# Antibody contacts on a bacteriophage protein

The surface that the antibody Fv covered on its target, a bacteriophage protein, consisted mainly of two helical stretches and neighbouring loop residues. It combined charged and polar side chains with a cluster of aromatic rings.

Target sequence: MRIITRKKPAFMELFQTGVLIRIAAVKTEDGGWRLFGVWRDKDIAVFVEAARGGIREWSGLDYLAGFVASCGISLWEVHNKTERQGPV

Starting design: VH: EVTLKESGPALVKPTQTLTLTCTFSGFSLSTSDVGVGWIRQPPGKALEWLANIGSQDIKRYNPSLKNRLTISKDTSKNQVVLTMTNMDPVDTATYYCARVWNLALSVWGQGTMVTVSS VL: DIQMTQSPSSLSASVGDRVTITCLASEDIDDELAWYQQKPGKAPKLLIYAADTLESGVPSRFSGSGSGTDYTLTISSLQPEDFATYYCQQSYYVPLTFGGGTKVEIK

Co-folded model of the target and the binder:
């Protein structure tokens, strides 16, 4: 699966226009969390990018839930298994 | 030109339900990049966010008030309606509606003062 | 909830002064910070969004800066019409939260 990143406004737009499916949180090796969506009909995962660059990480699911709510996302998954880190 | 105007009762008794209407012009909630939000301000105090509604009927509520608030829209009338149940004197405030654009409250209505007293 | 702490709560300054207002978020809000101006008896007016982007029609003496948790609104040369209360607001997390406000008074 190919990995790309988008900052919040672009990530939200992809979600709200139906481009992203299966919004999910994955745990990092350091115990933090990343958020991604799968691009419809493509083998692409889109991770949320920080405004200053790099993949955005959250230290806790409580904060991530507040972020997810701010995007208007009502259904998302939590994968407790450490996700493969791409070269992003 | 973008304008918004709040309408509703100036006086509400405790326990009653408040219904506020935001009538706007110069934009449409049929586009995916705009929304309408509700904010209140008690006399002499800071602003408090209540709820937003977007073009895809995506709704966001202040969790501390979620079981009291309902937000809805009528796109054909360019209106957004906020309903708040079980009003209490601490809810006395000026209530504003505003256009949400670029993740900010870009244009505000003039506000409507709602007093809750027995 | 994200706490937005504004400093100072009030200030007095002279026309022509440089005024700096700070806003501290309790968590990294990733530049999703807006500044509003509110004059007595009036609705708030958007000045700055996305931490540093000036809203159309807002005078260039207003500027925003900062990142992460620390944000600043600067008025480079205070004018008589800038007498108002200023609020910061984050939108990165629900609930959306405002700072407590900074009242700017002209000496």
């Amino acid at each position: 699966m190919r990995i790309i990143t988008r900052k919040k406004p672009a990530f939200m737009e992809l979600f709200q226009t139906g481009v992203l499916i299966r919004i999910a949180a994955v745990k990092t090796e350091d115990g933090g969390w990343r958020l991604f969506g799968v691009w419809r009909d493509k083998d692409i995962a889109v991770f949320v990018e920080a405004a200053r660059g790099g993949i955005r990480e959250w230290s806790g699911l409580d904060y991530l839930a507040g972020f997810v709510a701010s995007c208007g996302i009502s259904l998302w998954e939590v994968h407790n298994k450490t996700e493969r880190q791409g070269p992003v | 030109e973008v304008t918004l105007k709040e309408s509703g009762p100036a006086l509400v008794k405790p326990t009653q339900t408040l219904t506020l209407t935001c009538t706007f012009s110069g934009f449409s909630l049929s586009t995916s990049d705009v929304g309408v939000g509700w904010i209140r301000q008690p006399p002499g105090k800071a602003l408090e966010w209540l709820a937003n509604i977007g073009s895809q009927d995506i709704k966001r509520y202040n969790p501390s008030l979620k079981n009291r608030l309902t937000i809805s829209k009528d796109t054909s009338k360019n209106q957004v309606v906020l309903t708040m149940t079980n009003m209490d004197p601490v809810d006395t405030a000026t209530y504003y509606c505003a256009r949400v654009w670029n993740l900010a409250l870009s244009v505000w209505g003039q506000g409507t003062m709602v007093t809750v007293s027995s | 909830d994200i706490q937005m702490t504004q400093s100072p709560s009030s200030l007095s300054a002279s026309v022509g002064d440089r005024v700096t207002i700070t806003c501290l978020a309790s968590e990294d809000i990733d530049d999703e910070l807006a500044w509003y101006q509110q004059k007595p008896g009036k609705a708030p007016k958007l000045l700055i969004y996305a931490a540093d982007t000036l809203e159309s029609g807002v005078p260039s003496r207003f500027s925003g800066s900062g990142s992460g948790t620390d944000y600043t609104l600067t008025i480079s040369s205070l004018q008589p019409e800038d007498f108002a209360t200023y609020y910061c607001q984050q939108s990165y997390y629900v609930p959306l939260t405002f700072g407590g406000g900074t009242k700017v008074e002209i000496k």

All structures and binding effects described here were computed, not measured. Residues were numbered sequentially along each chain, and each step tested one mutation against the best design so far.

## The basic loop and the N-terminal helix

Step 1, light-chain D31→Y, lowered predicted affinity sharply. The aspartate had rested against target A51 and formed a salt bridge with target R52. The variant could not be placed reliably, so lost charge pairing was only a plausible cause.

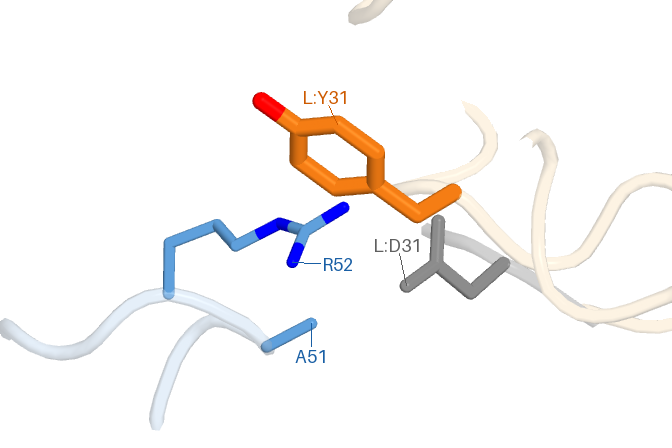
Light-chain D31→Y beside target A51 and R52, with the old side chain gray, the new one orange and target residues blue. Here and below, any dashes link polar atoms that lie close in one sampled model; the description keeps to bonds found in a majority of the models.

In step 2, heavy-chain D33→N outperformed the starting design in silico and was kept. The aspartate had made no lasting contact, while the asparagine grazed target E13. Removing a negative charge near that glutamate may have eased repulsion. Elsewhere, light-chain D28 gained a salt bridge with target R56, and light-chain Y93 lost its hydrogen bond to target W58.

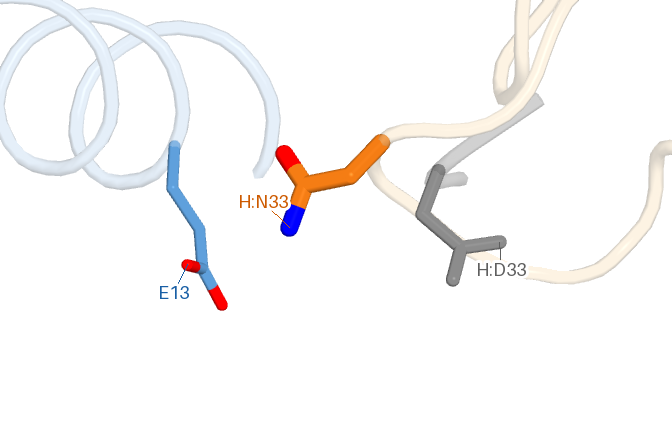
Heavy-chain D33→N beside target E13.

## The two ends of the aromatic helix

Light-chain E27→I, in step 3, was predicted to destabilize the complex severely. The glutamate had lain against target Y63, and the variant yielded no dependable binding geometry. A short, branched hydrocarbon may have suited this site less than a flexible, polar side chain.

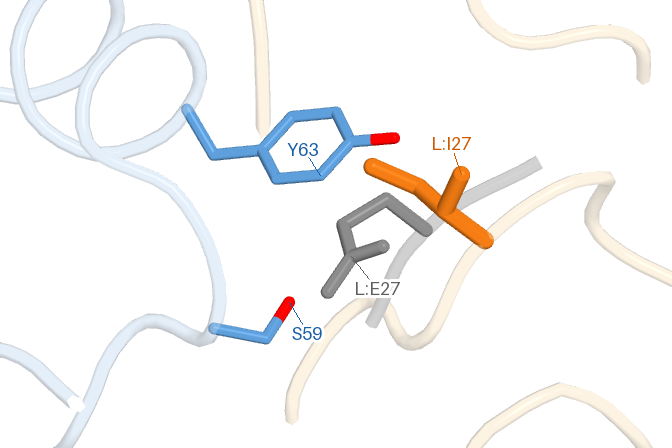
Light-chain E27→I with target S59 and Y63.

With heavy-chain R60→V in step 4, predicted affinity rose greatly, and the mutation was carried forward. The arginine had contacted target S70 and hydrogen-bonded to its backbone, whereas valine only brushed target A69 and G72. Light-chain Y93 regained its bond to target W58, and light-chain D28 stopped packing against target R56. These modest changes hardly explained so large a gain, although confining a long, charged side chain may have cost more than its hydrogen bond returned.

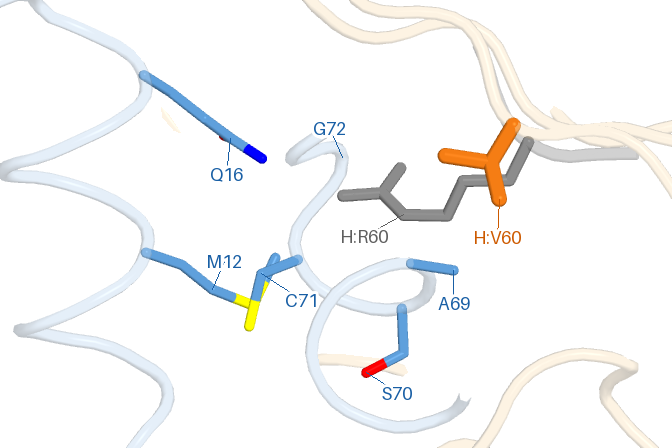
Heavy-chain R60→V with target M12, Q16, A69, S70, C71 and G72.

## The end of the N-terminal helix

Step 5, heavy-chain Q56→R, left predicted affinity essentially unchanged and was not adopted. The glutamine had skimmed target Q16, while the arginine hydrogen-bonded to that residue's backbone and lay against target T17. Extra contacts alone thus did not ensure a gain.

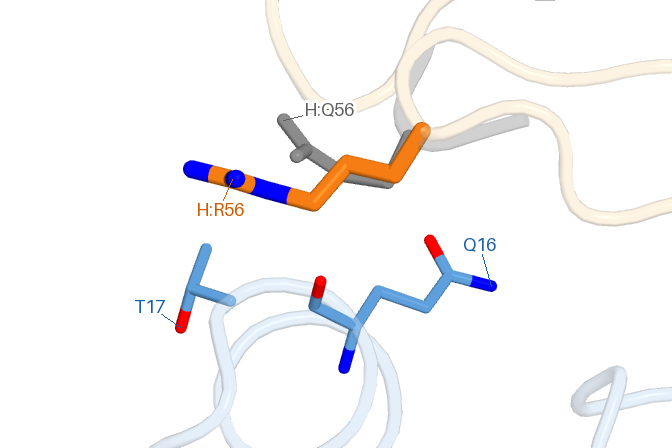
Heavy-chain Q56→R beside target Q16 and T17.

Heavy-chain S32→N, in step 6, performed about as well in silico as the best design so far, and serine stayed. Both residues made only glancing contact with target E13, and asparagine added an equally faint touch on target T17.

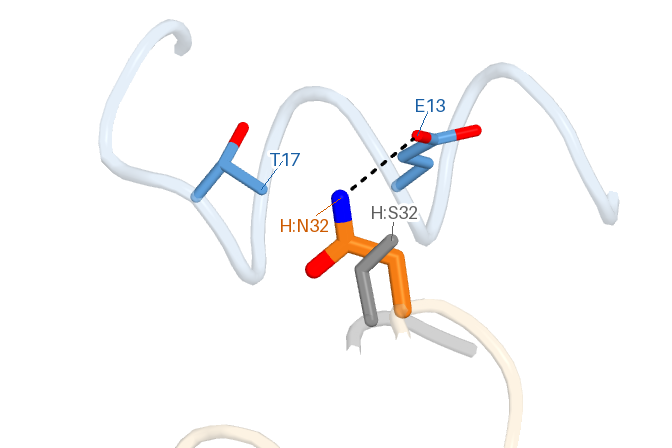
Heavy-chain S32→N beside target E13 and T17.

## The loop alanines and the helical lysine

In step 7, light-chain D30→I gave much lower predicted affinity. The aspartate had sat against target A50 and A51 and hydrogen-bonded to the backbone of the latter. No reliable complex emerged for the variant, but an isoleucine side chain could not have supplied that bond.

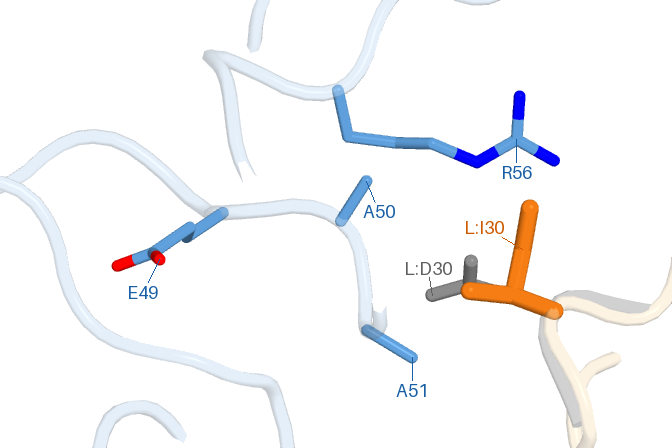
Light-chain D30→I, overlaid on the earlier design's pose, with target E49, A50, A51 and R56.

Step 8, light-chain D30→N, underperformed by a wide margin in silico. Its placement was again uncertain. Because asparagine preserved aspartate's size and some hydrogen-bonding capacity, the two substitutions together suggested that the carboxylate itself mattered, perhaps as a strong acceptor for the target backbone.

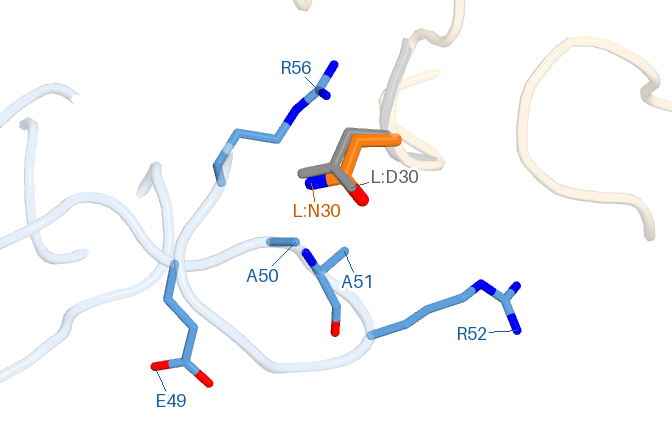
Light-chain D30→N, overlaid on the earlier design's pose, with target E49, A50, A51, R52 and R56.

Light-chain S91→L, in step 9, was predicted to destabilize the complex. Both residues hydrogen-bonded to target K8 through their own backbone, so the contacts did not explain the decline. The larger leucine may have crowded neighbouring antibody residues.

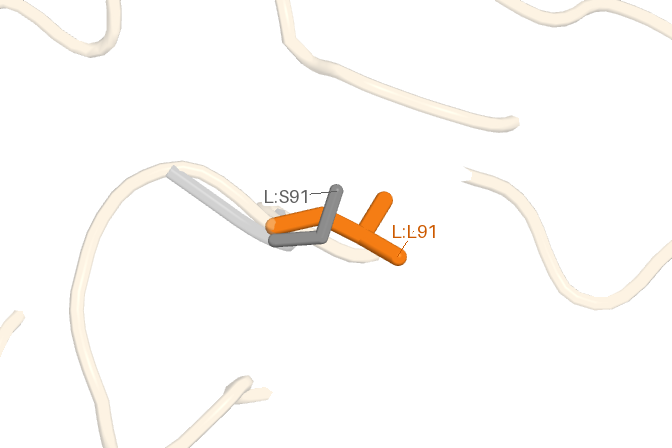
Light-chain S91→L, with no target residue near enough to be drawn.

## The helical glutamine and the loop arginine

After heavy-chain S55→I in step 10, predicted affinity was higher, and the variant became the best design so far. Serine had lacked a persistent contact, whereas isoleucine settled against target Q16. Heavy-chain S32 now packed against target E13, while heavy-chain N33 exchanged a hydrogen bond to that glutamate for one to the backbone of target P9 and another from its own backbone to target Q16. The benefit may have reflected both the new nonpolar contact and better seating of the adjacent loop.

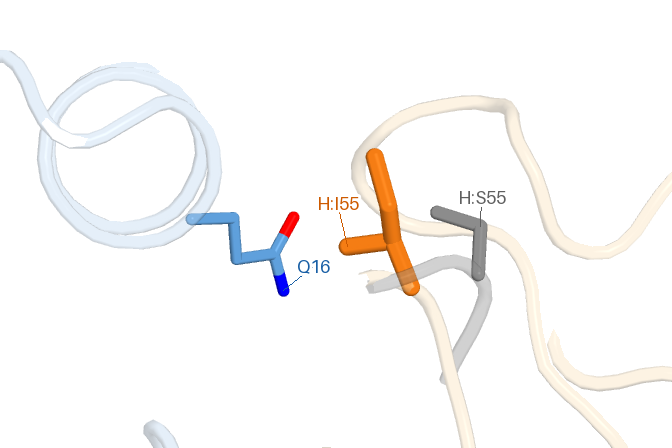
Heavy-chain S55→I beside target Q16.

With light-chain D31→Q in step 11, predicted affinity fell. Glutamine kept only a marginal contact with target A51 and made no salt bridge with target R52, which also lost its hydrogen bond to the backbone of light-chain G66. The aspartate had probably held the arginine in place for both interactions.

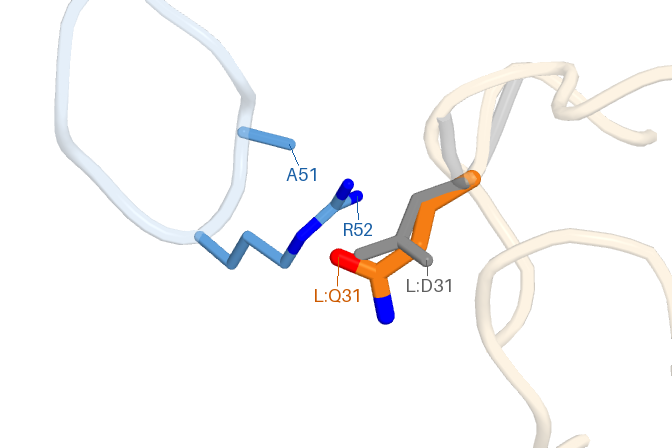
Light-chain D31→Q beside target A51 and R52.

Step 12, heavy-chain I55→V, made no appreciable difference to predicted affinity, and isoleucine was retained. Valine also rested against target Q16, suggesting that either branched, nonpolar side chain could provide this contact.

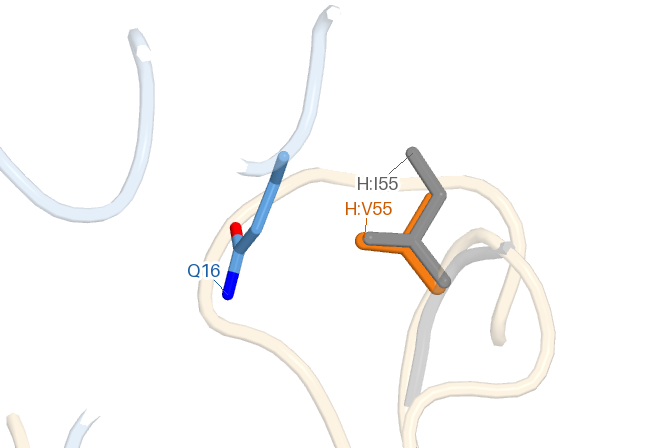
Heavy-chain I55→V beside target Q16.

In step 13, heavy-chain N33→M greatly underperformed the best design so far in silico. Methionine lay against target E13 but gave up the hydrogen bonds to target P9 and Q16. The bonds from light-chain G66 to target R52 and from light-chain Y93 to target W58 also disappeared. Neutrality alone therefore seemed insufficient here, and the small polar amide appeared to matter.

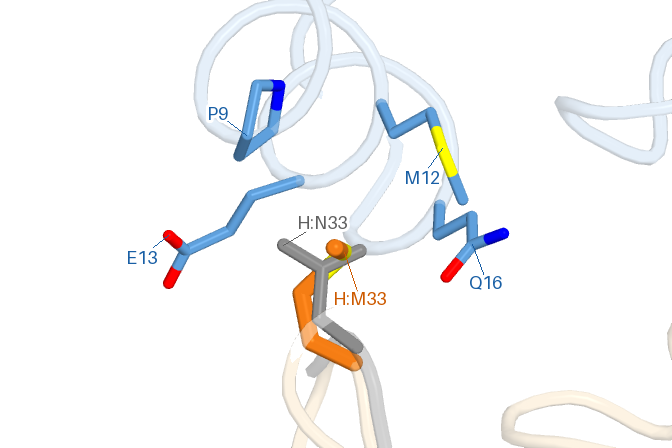
Heavy-chain N33→M with target P9, M12, E13 and Q16.

## The aromatic cluster and the adjoining loop

Light-chain Y93→W, in step 14, was predicted to destabilize the complex strongly. Tryptophan kept the tyrosine's packing against target W58, Y63, G66 and F67 but lacked its hydrogen bond to target W58. Light-chain I2 also lost contact with target Y63, and the backbone of light-chain D28 lost its bond to target R56. The missing hydroxyl and the bulkier ring may both have contributed.

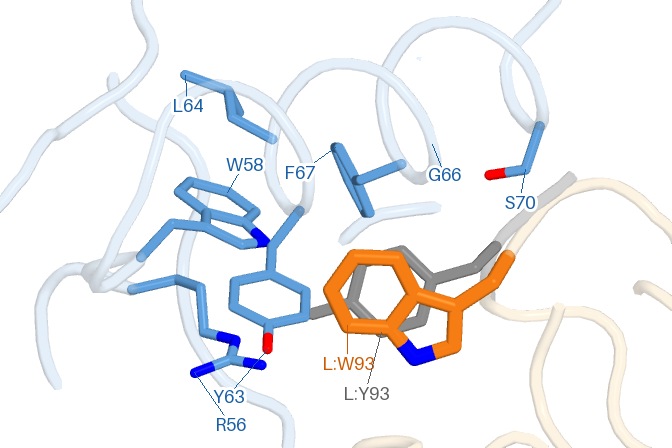
Light-chain Y93→W among target residues including R56, W58, Y63, G66 and F67.

With light-chain D31→N in step 15, predicted affinity fell steeply. Asparagine scarcely reached target A51, and target R52 lost both its salt bridge and its bond to light-chain G66. Since shape was nearly conserved, charge was the likely requirement, consistent with the tyrosine and glutamine results. The contacts did not show why glutamine cost less.

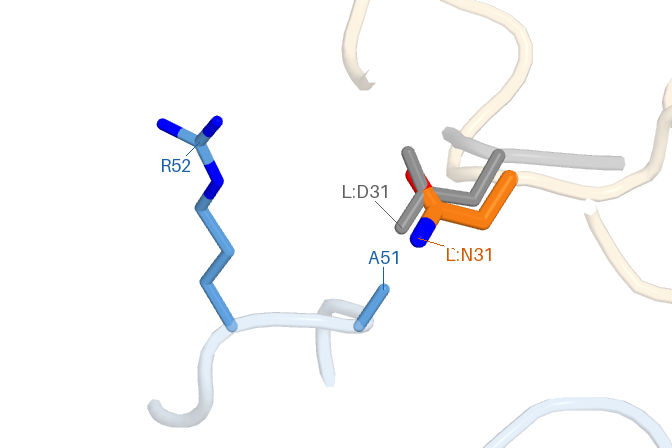
Light-chain D31→N beside target A51 and R52.

## The interface as a whole

The best design overall carried heavy-chain D33→N + S55→I + R60→V. Its predicted affinity was far higher than that of the starting design, and its interface was modelled with confidence.

Final design: VH: EVTLKESGPALVKPTQTLTLTCTFSGFSLSTSNVGVGWIRQPPGKALEWLANIGIQDIKVYNPSLKNRLTISKDTSKNQVVLTMTNMDPVDTATYYCARVWNLALSVWGQGTMVTVSS VL: DIQMTQSPSSLSASVGDRVTITCLASEDIDDELAWYQQKPGKAPKLLIYAADTLESGVPSRFSGSGSGTDYTLTISSLQPEDFATYYCQQSYYVPLTFGGGTKVEIK

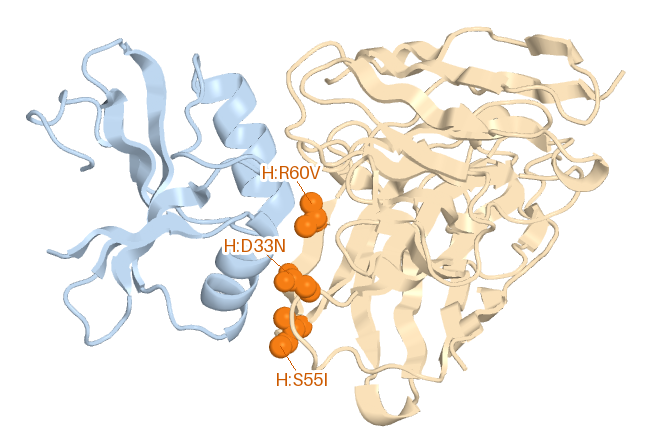
The final complex, with the target pale blue, the binder pale orange and side chains that differ from the start as orange spheres.

On the light chain, the predictions favored D30 against the backbone of target A51, D31 paired with target R52, E27 beside target Y63, and Y93 within the aromatic cluster. They disfavored removing those acidic groups, even by conservative amide substitutions at the aspartates, and enlarging light-chain S91 or Y93.

On the heavy chain, they favored a small, neutral hydrogen-bonding residue at position 33 facing target P9 and Q16, where aspartate and methionine both fared worse. They also preferred isoleucine or valine at position 55 against target Q16, and compact valine over arginine at position 60. In these models, the target was best matched by acidic residues along its basic loop, a tyrosine among its aromatic rings, and uncharged, well-fitted side chains against its N-terminal helix.